# Minibinder variants against Patescibacteria group adenylate kinase

Target sequence: MQQPLVYTLLGRAGCGKGTQAKLLAEKFGLFYIGSGELLRNLADQNNFTGQKTATVLKTGELVPSSLVSMLWLNYLETIKQKNSADFKGIIFDGSPRKIEEAHLLEEALNWYEWDKNFKAVYVEISREEAFNRLTSRRQCKQCGRVIPYVDEYKNLTQCDKCGGELIVRQDDTPAAINQRLDLFDEEVMPVIEYFDKKEVLARVNGEQGIEEVRREILSKI

Starting binder: SKKEIYLEIREAVKEKTSLEEILHVGVNAIPPYRGGAALEFLQKVNTKQEALDFIQKLADKED

In silico complex, binder last:
Amino acid sequence: MQQPLVYTLLGRAGCGKGTQAKLLAEKFGLFYIGSGELLRNLADQNNFTGQKTATVLKTGELVPSSLVSMLWLNYLETIKQKNSADFKGIIFDGSPRKIEEAHLLEEALNWYEWDKNFKAVYVEISREEAFNRLTSRRQCKQCGRVIPYVDEYKNLTQCDKCGGELIVRQDDTPAAINQRLDLFDEEVMPVIEYFDKKEVLARVNGEQGIEEVRREILSKI
Amino acid sequence: SKKEIYLEIREAVKEKTSLEEILHVGVNAIPPYRGGAALEFLQKVNTKQEALDFIQKLADKED
Repeated sequence: MQQPLVYTLLGRAGCGKGTQAKLLAEKFGLFYIGSGELLRNLADQNNFTGQKTATVLKTGELVPSSLVSMLWLNYLETIKQKNSADFKGIIFDGSPRKIEEAHLLEEALNWYEWDKNFKAVYVEISREEAFNRLTSRRQCKQCGRVIPYVDEYKNLTQCDKCGGELIVRQDDTPAAINQRLDLFDEEVMPVIEYFDKKEVLARVNGEQGIEEVRREILSKI
Repeated sequence: SKKEIYLEIREAVKEKTSLEEILHVGVNAIPPYRGGAALEFLQKVNTKQEALDFIQKLADKED
């Protein structure tokens, strides 16, 4: 029996991990789980948790580990319940975001018997590069597609998927960006160091074109 | 448009033959800002026809 692949892509906001995670998910037939997207979906709910999540995301603060872990744990359980003979694996984008979440992820993977082929990929860009990308990236108002500020995408005048209007993302204010970048250094870098010490981390230069980053990831996983 | 995106996803699902492939296409392609629609798809869909119907409902909401 082939053991399923489990990857997580980590890196500063704006590093392109979402783009790369979706490319890997397509190539290997993996279920994609993006913590940022889970939280934005939660923030759209018209209830206490949705409104509070929206406020937290707007300021760039971290949502509690209990809430974000509940969201991706629910995804894992749902995938396990649907688990077929053809299950190929999972790719995480932006989780774990803290050490306690890394421990929860390891416990969950061990419980589901998905721990054999786990690898973390750190898509590295500088803080300055992340800030420049985040202040310049756009989102389709109509379909929600994130348009990265790299390569030919810098020149788009409308969404390349649906033709919709491109806008600046609501949570990409300079203040929120700086807060997210501070929290990456304080909370996510320890996770990266933890996986590195466990010899399950690959480091990739994220300051390349999309295809060059993809090729480097594939060479190291 | 959003409706066209959902109809494109529906056509992609139509071409698949196994439940795993159908779930993979739907989960990964349904736009993430639709309030957990991808997770709901994963939870509720057990057949190709259910997948097609689910996606059609999403497309119809964009009218």

Every structure and every effect on binding described here comes from computational prediction, not from a laboratory test.

## The surface around target E37 and Y75

Should binder edit L39F be made, recognition of the target is predicted to stay about the same. The starting binder has no dependable placement on the target, and swapping this helix 3 leucine for a larger aromatic residue does not give it one. There are no contacts to compare, and the starting sequence remains the baseline.

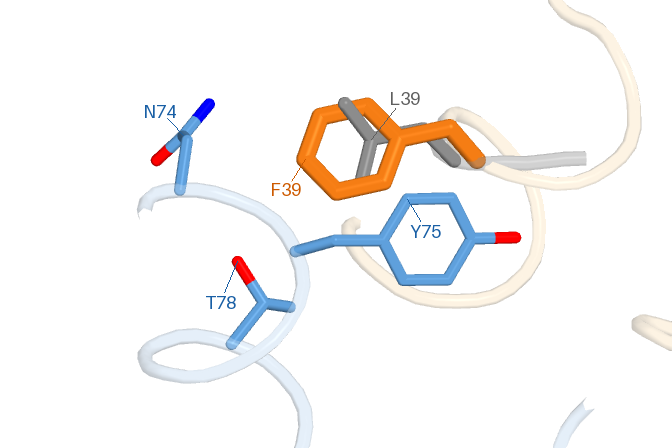
Binder edit L39F, with the old side chain in gray, the new one in orange, and target N74, Y75 and T78 in blue. In every panel, a dashed line is a polar contact in that particular model; some don't hold up in repeat predictions, and the text doesn't count them.

Against the baseline, P31A likely wins on predicted binding, and by a wide margin. The binder now takes up a well-defined position, although its A31 only grazes target E37 and Y75. Such light contact hardly explains the gain. Position 31 lies in helix 2, and proline restricts the backbone and lacks an amide hydrogen, so alanine may let the helix adopt a shape that fits the target. P31A joins the baseline.

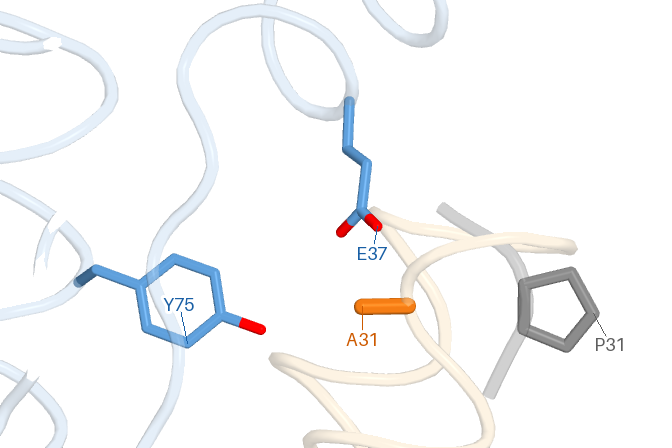
P31A near target E37 and Y75, with the old binder laid onto the new pose.

The binder bearing V27W and L39F is expected to stick to the target about as well as the baseline. Binder V27 rests against target F31. Tryptophan keeps that contact, reaches target Y75 and hydrogen-bonds to the backbone of target Y32. At binder position 39, phenylalanine adds target N74 to the leucine's contacts with Y75 and T78. There appears to be room for both rings, but together they bring no clear benefit, and neither is kept.

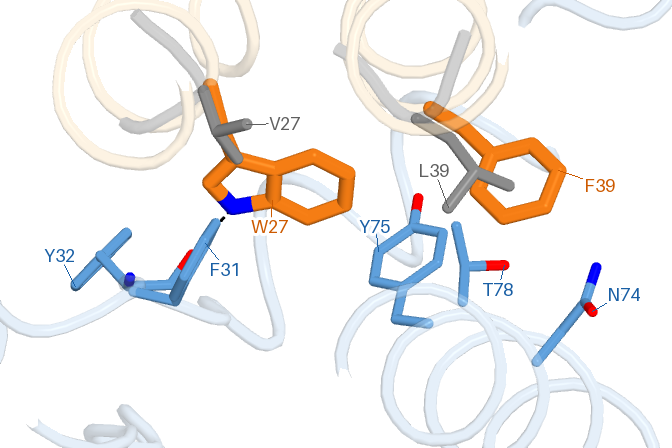
V27W and L39F with target F31, Y32, N74, Y75 and T78.

## The patch around target F31, T78 and K82, and its edges

The variant with E20M and L42W is predicted to bind the target far worse. In the baseline, binder E20 on helix 2 hydrogen-bonds to target S84 and lies against D86 and F87 in the same loop. Binder L42 on helix 3 nestles among target F31, T78 and I79, while its backbone hydrogen-bonds to target K82. The variant cannot be placed reliably. Tryptophan may be too bulky for the leucine's niche, and methionine is a poor substitute in a hydrogen bond, but the two effects cannot be separated. Both edits are dropped.

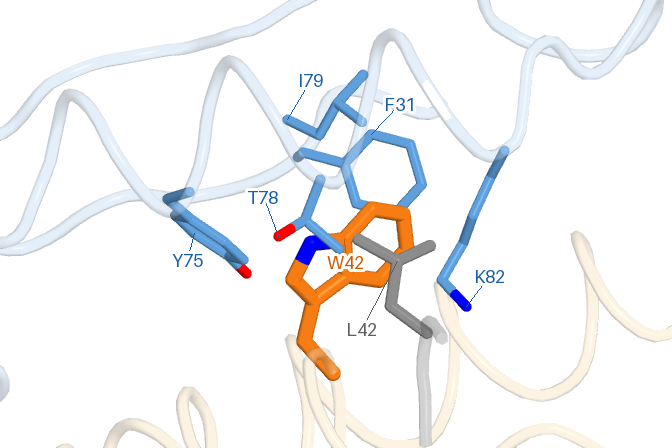
L42W with target F31, Y75, T78, I79 and K82.

With P32E, the modelled complex seems more loosely bound. Binder P32 in helix 2 leans on target E37, whereas the glutamate contacts target K22 instead. Binder L42 gains contact with target Y75, and binder R34 comes up against target R40, bringing like charges together. That repulsion and the lost contact with E37 may explain the decline. The baseline keeps P32, so removing a proline is no general remedy for this helix.

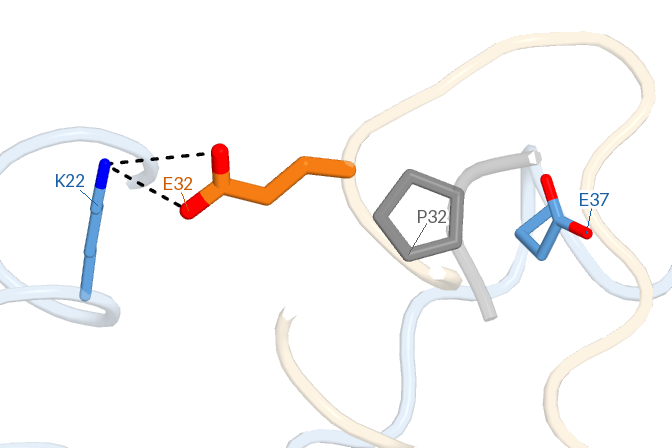
P32E with target K22 and E37.

Should L23D and K44I be made together, predicted recognition deteriorates sharply, and the binder no longer has a settled position. Binder L23 on helix 2 lies against target F31 and K82, while binder K44 on helix 3 only brushes K82. Putting a carboxylate against an aromatic ring probably costs it water without replacing the leucine's nonpolar contact. This makes L23D the likelier cause, although the variant does not isolate it. Neither edit is carried forward.

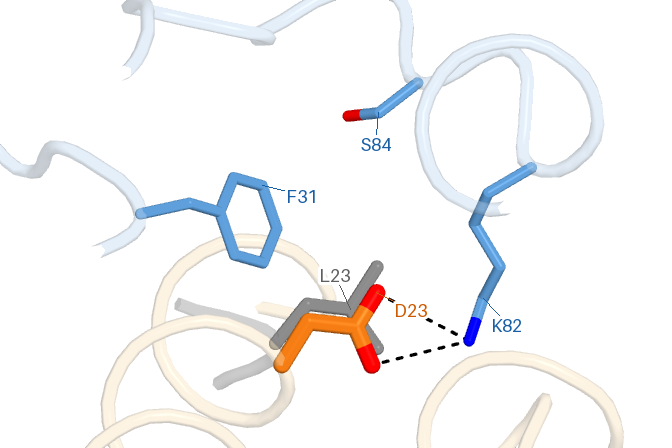
L23D with target F31, K82 and S84.

Against the baseline, the pair L39S and L42Q likely loses heavily on computed binding. These binder leucines form a nonpolar strip along helix 3, with L39 covering target Y75 and T78, and L42 covering target F31, T78 and I79. Once both are polar, no trustworthy arrangement of the complex emerges. Loss of hydrophobic packing is a plausible reason, though each edit's share is unknown. Both leucines stay.

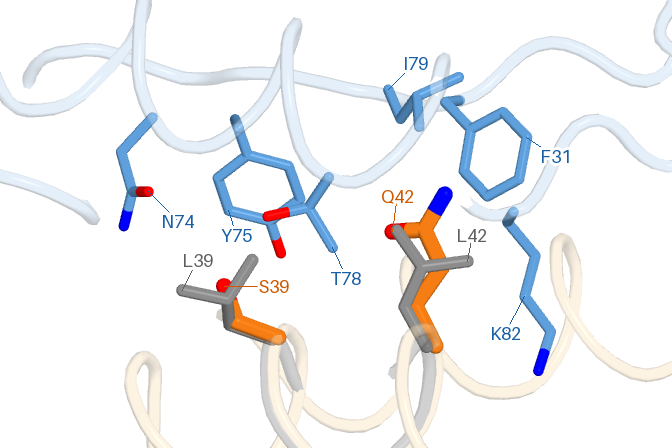
L39S and L42Q laid onto the earlier design's pose, with target F31, N74, Y75, T78, I79 and K82.

The binder bearing G36W and L42H is predicted to hold the target far less well than the baseline, and its placement becomes uncertain. Binder G36 in helix 3 makes only glancing contact with target N41, and a tryptophan may not fit where there was no side chain. Histidine at binder position 42 puts a polar ring where leucine meets target F31, T78 and I79. Either edit could be responsible, and the baseline is unchanged.

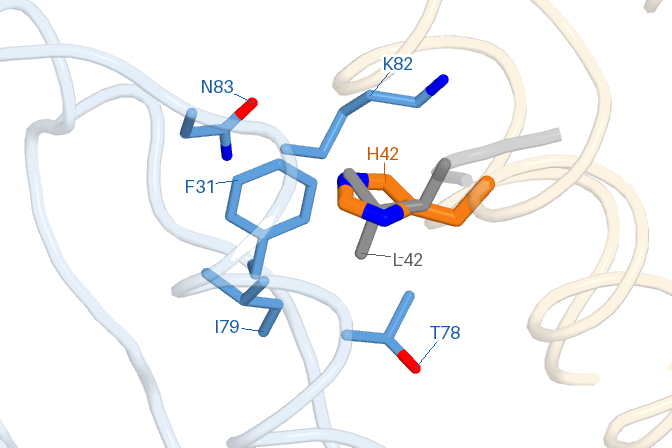
L42H with target F31, T78, I79, K82 and N83.

## Helix 2 along target G29 to Y32

The variant with E20Q and H24Y is expected to bind the target better. Binder Q20 stays against target D86 and F87, but hydrogen-bonds to the backbone of target G29 where the glutamate bonded to target S84. Binder Y24 covers target G29, L30 and F31, just as the histidine did. Removing a negative charge beside target D86 may relieve repulsion, and the larger ring may cover its patch more fully, but neither edit can take the credit alone. Both enter the baseline.

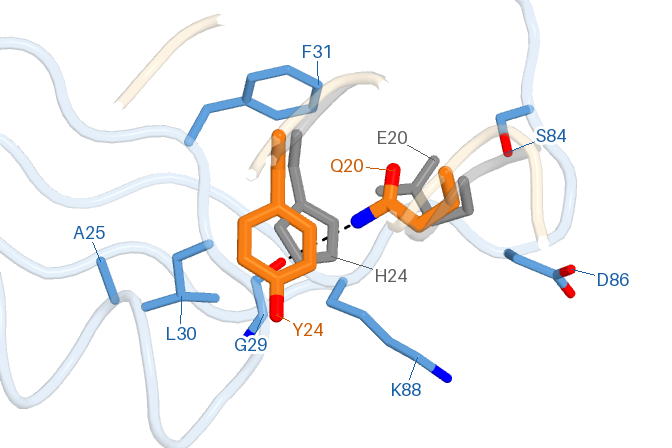
E20Q and H24Y with target residues including G29, L30, F31, S84 and D86.

With N28H, the predicted complex seems far more loosely bound. Binder N28 hydrogen-bonds to the backbone of target L30 and Y32 and sits against target F31 and Y32. An asparagine amide can donate and accept hydrogen bonds at once, which suits the exposed edge of a strand. Histidine probably cannot reproduce that geometry, and this edit alone leaves the binder without a defined position. N28 is retained.

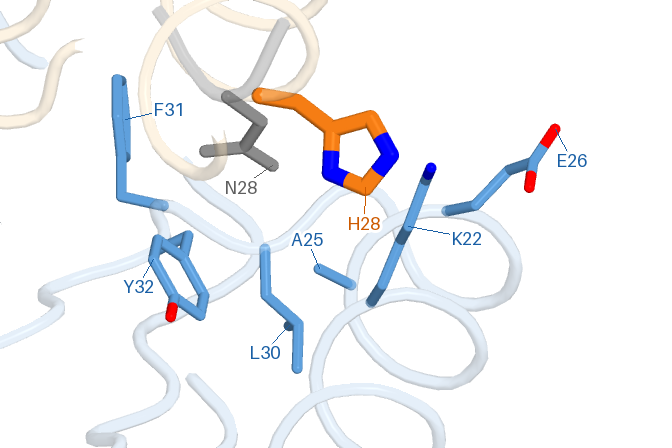
N28H with target K22, A25, E26, L30, F31 and Y32.

Should N28W and L39S be combined, recognition is expected to fall off steeply, again with no reliable placement. Tryptophan lacks the compact amide that ties binder position 28 to the target backbone, and serine offers little of the surface that binder L39 presents to target Y75 and T78. The N28H result suggests that losing the asparagine could be enough, though L39S may contribute. Neither edit is adopted.

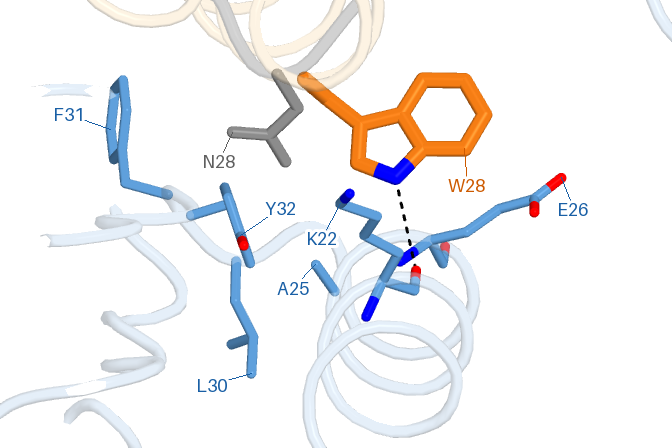
N28W with target K22, A25, E26, L30, F31 and Y32.

Against the baseline, L23V likely loses on modelled binding. Binder L23 spans target F31 and K82, while the shorter valine reaches only F31. Binder Y24 also loses contact with target L30, and the backbone of binder Q43 loses its hydrogen bond to target K82. Being nonpolar appears insufficient here, and leucine's reach, perhaps helped by its greater preference for helices, seems to matter. L23 stays.

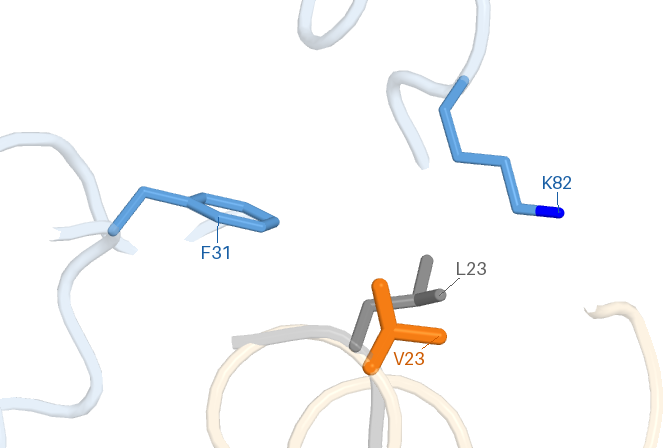
L23V with target F31 and K82.

The binder bearing Y24R is predicted to stick to the target better than the baseline. Arginine lies across the same target residues as tyrosine, G29, L30 and F31, so the local contacts do not explain the gain. Its long aliphatic stem may stand in for the ring while letting the binder settle differently. Elsewhere, binder I5 meets target C162, binder S18 hydrogen-bonds to target D86, and binder Q20 moves its hydrogen bond from the backbone of target G29 to that of S84. In exchange, binder L39 leaves target T78 and binder L42 leaves target F31. Y24R becomes part of the baseline.

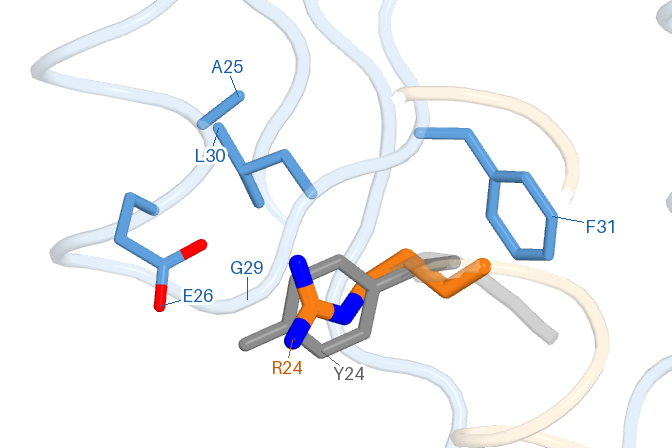
Y24R with target A25, E26, G29, L30 and F31.

## Target K82 and the adjoining loop

The variant with Q20F and A31Q is computed to bind the target worse. Binder F20 still touches target F31, D86 and F87, and trades contact with target N83 for K82 and S84, but it cannot make the glutamine's hydrogen bond to the S84 backbone. Where binder A31 only skims target E37, Q31 hydrogen-bonds to the backbone of target Y32 and G34, rests against target Y32 and L38, and bonds through its own backbone to target N41. Binder L42 regains target F31, while binder Q43 loses its backbone bond to target K82. The lost bonds may outweigh the additions, but the contacts do not settle which edit is responsible. Both are set aside.

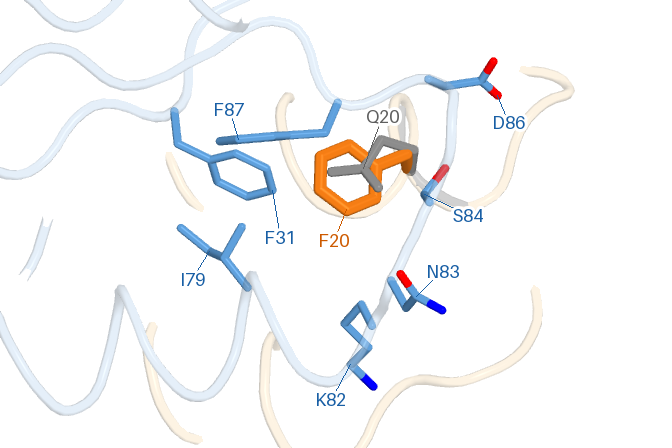
Q20F with target F31, I79, K82, N83, S84, D86 and F87.

With L42H and Q43W, the complex seems much more loosely bound in the prediction. Both binder positions keep their backbone hydrogen bonds to target K82. H42 touches target F31, I79 and K82 as well as the leucine's partner T78, whereas W43 gives up the glutamine's contact with T78. Binder V27 gains target Y75, but binder S1 and I5 both part from target C162, and binder Q20 loses its bond to target S84. Burying a polar ring in a largely nonpolar patch may be costly, or the tryptophan may shift the binder. Neither edit is kept.

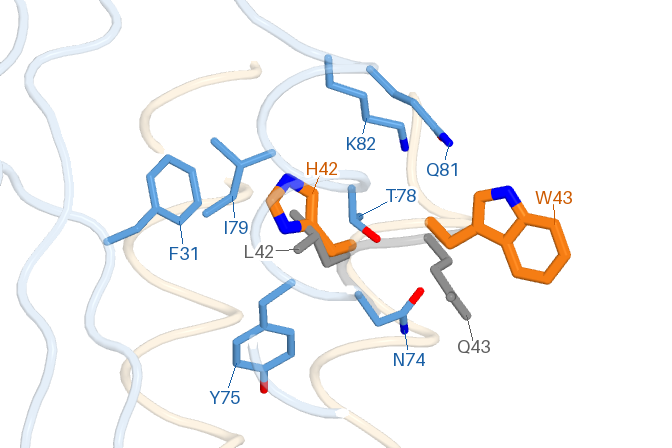
L42H and Q43W with target F31, N74, Y75, T78, I79, Q81 and K82.

## The whole interface

The best design is the baseline reached with Y24R. It differs from the start by E20Q, H24R and P31A, has a confidently modelled interface, and is predicted to bind far better.

Final binder: SKKEIYLEIREAVKEKTSLQEILRVGVNAIAPYRGGAALEFLQKVNTKQEALDFIQKLADKED

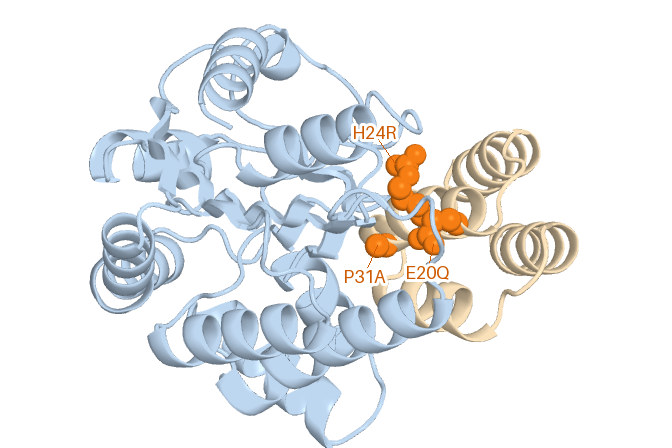
The final complex, with the target in pale blue, the binder in pale orange, and the side chains that differ from the start as orange spheres.

The predictions favor a binder whose helix 2 gathers around target F31. They prefer asparagine at binder position 28, to bond with the backbone of target L30 and Y32, and leucine at 23, to span target F31 and K82. Alanine is strongly preferred to proline at binder position 31, and arginine to tyrosine more plainly at 24. Valine appears sufficient at 27. A neutral hydrogen-bonding glutamine at 20 appears to suit the target loop around S84 and D86, although that position is only ever edited alongside another.

On helix 3, the favored design sets leucines 39 and 42 against target Y75 and T78, with backbone hydrogen bonds to target Y75 and K82. Binder N46 also bonds to K82, and binder S1, K2, I5 and Y33 form a separate patch on target C143 and C162.

The predictions argue against replacing binder N28, shortening or charging L23, and putting glutamate in place of P32. They also disfavor every variant with serine at 39 or a polar or bulky replacement for L42, though each of those carries a second edit. Larger side chains that add contacts are not reliably rewarded. What the predictions favor is an unstrained helix 2, well-fitted nonpolar side chains and amides placed to meet the target's backbone.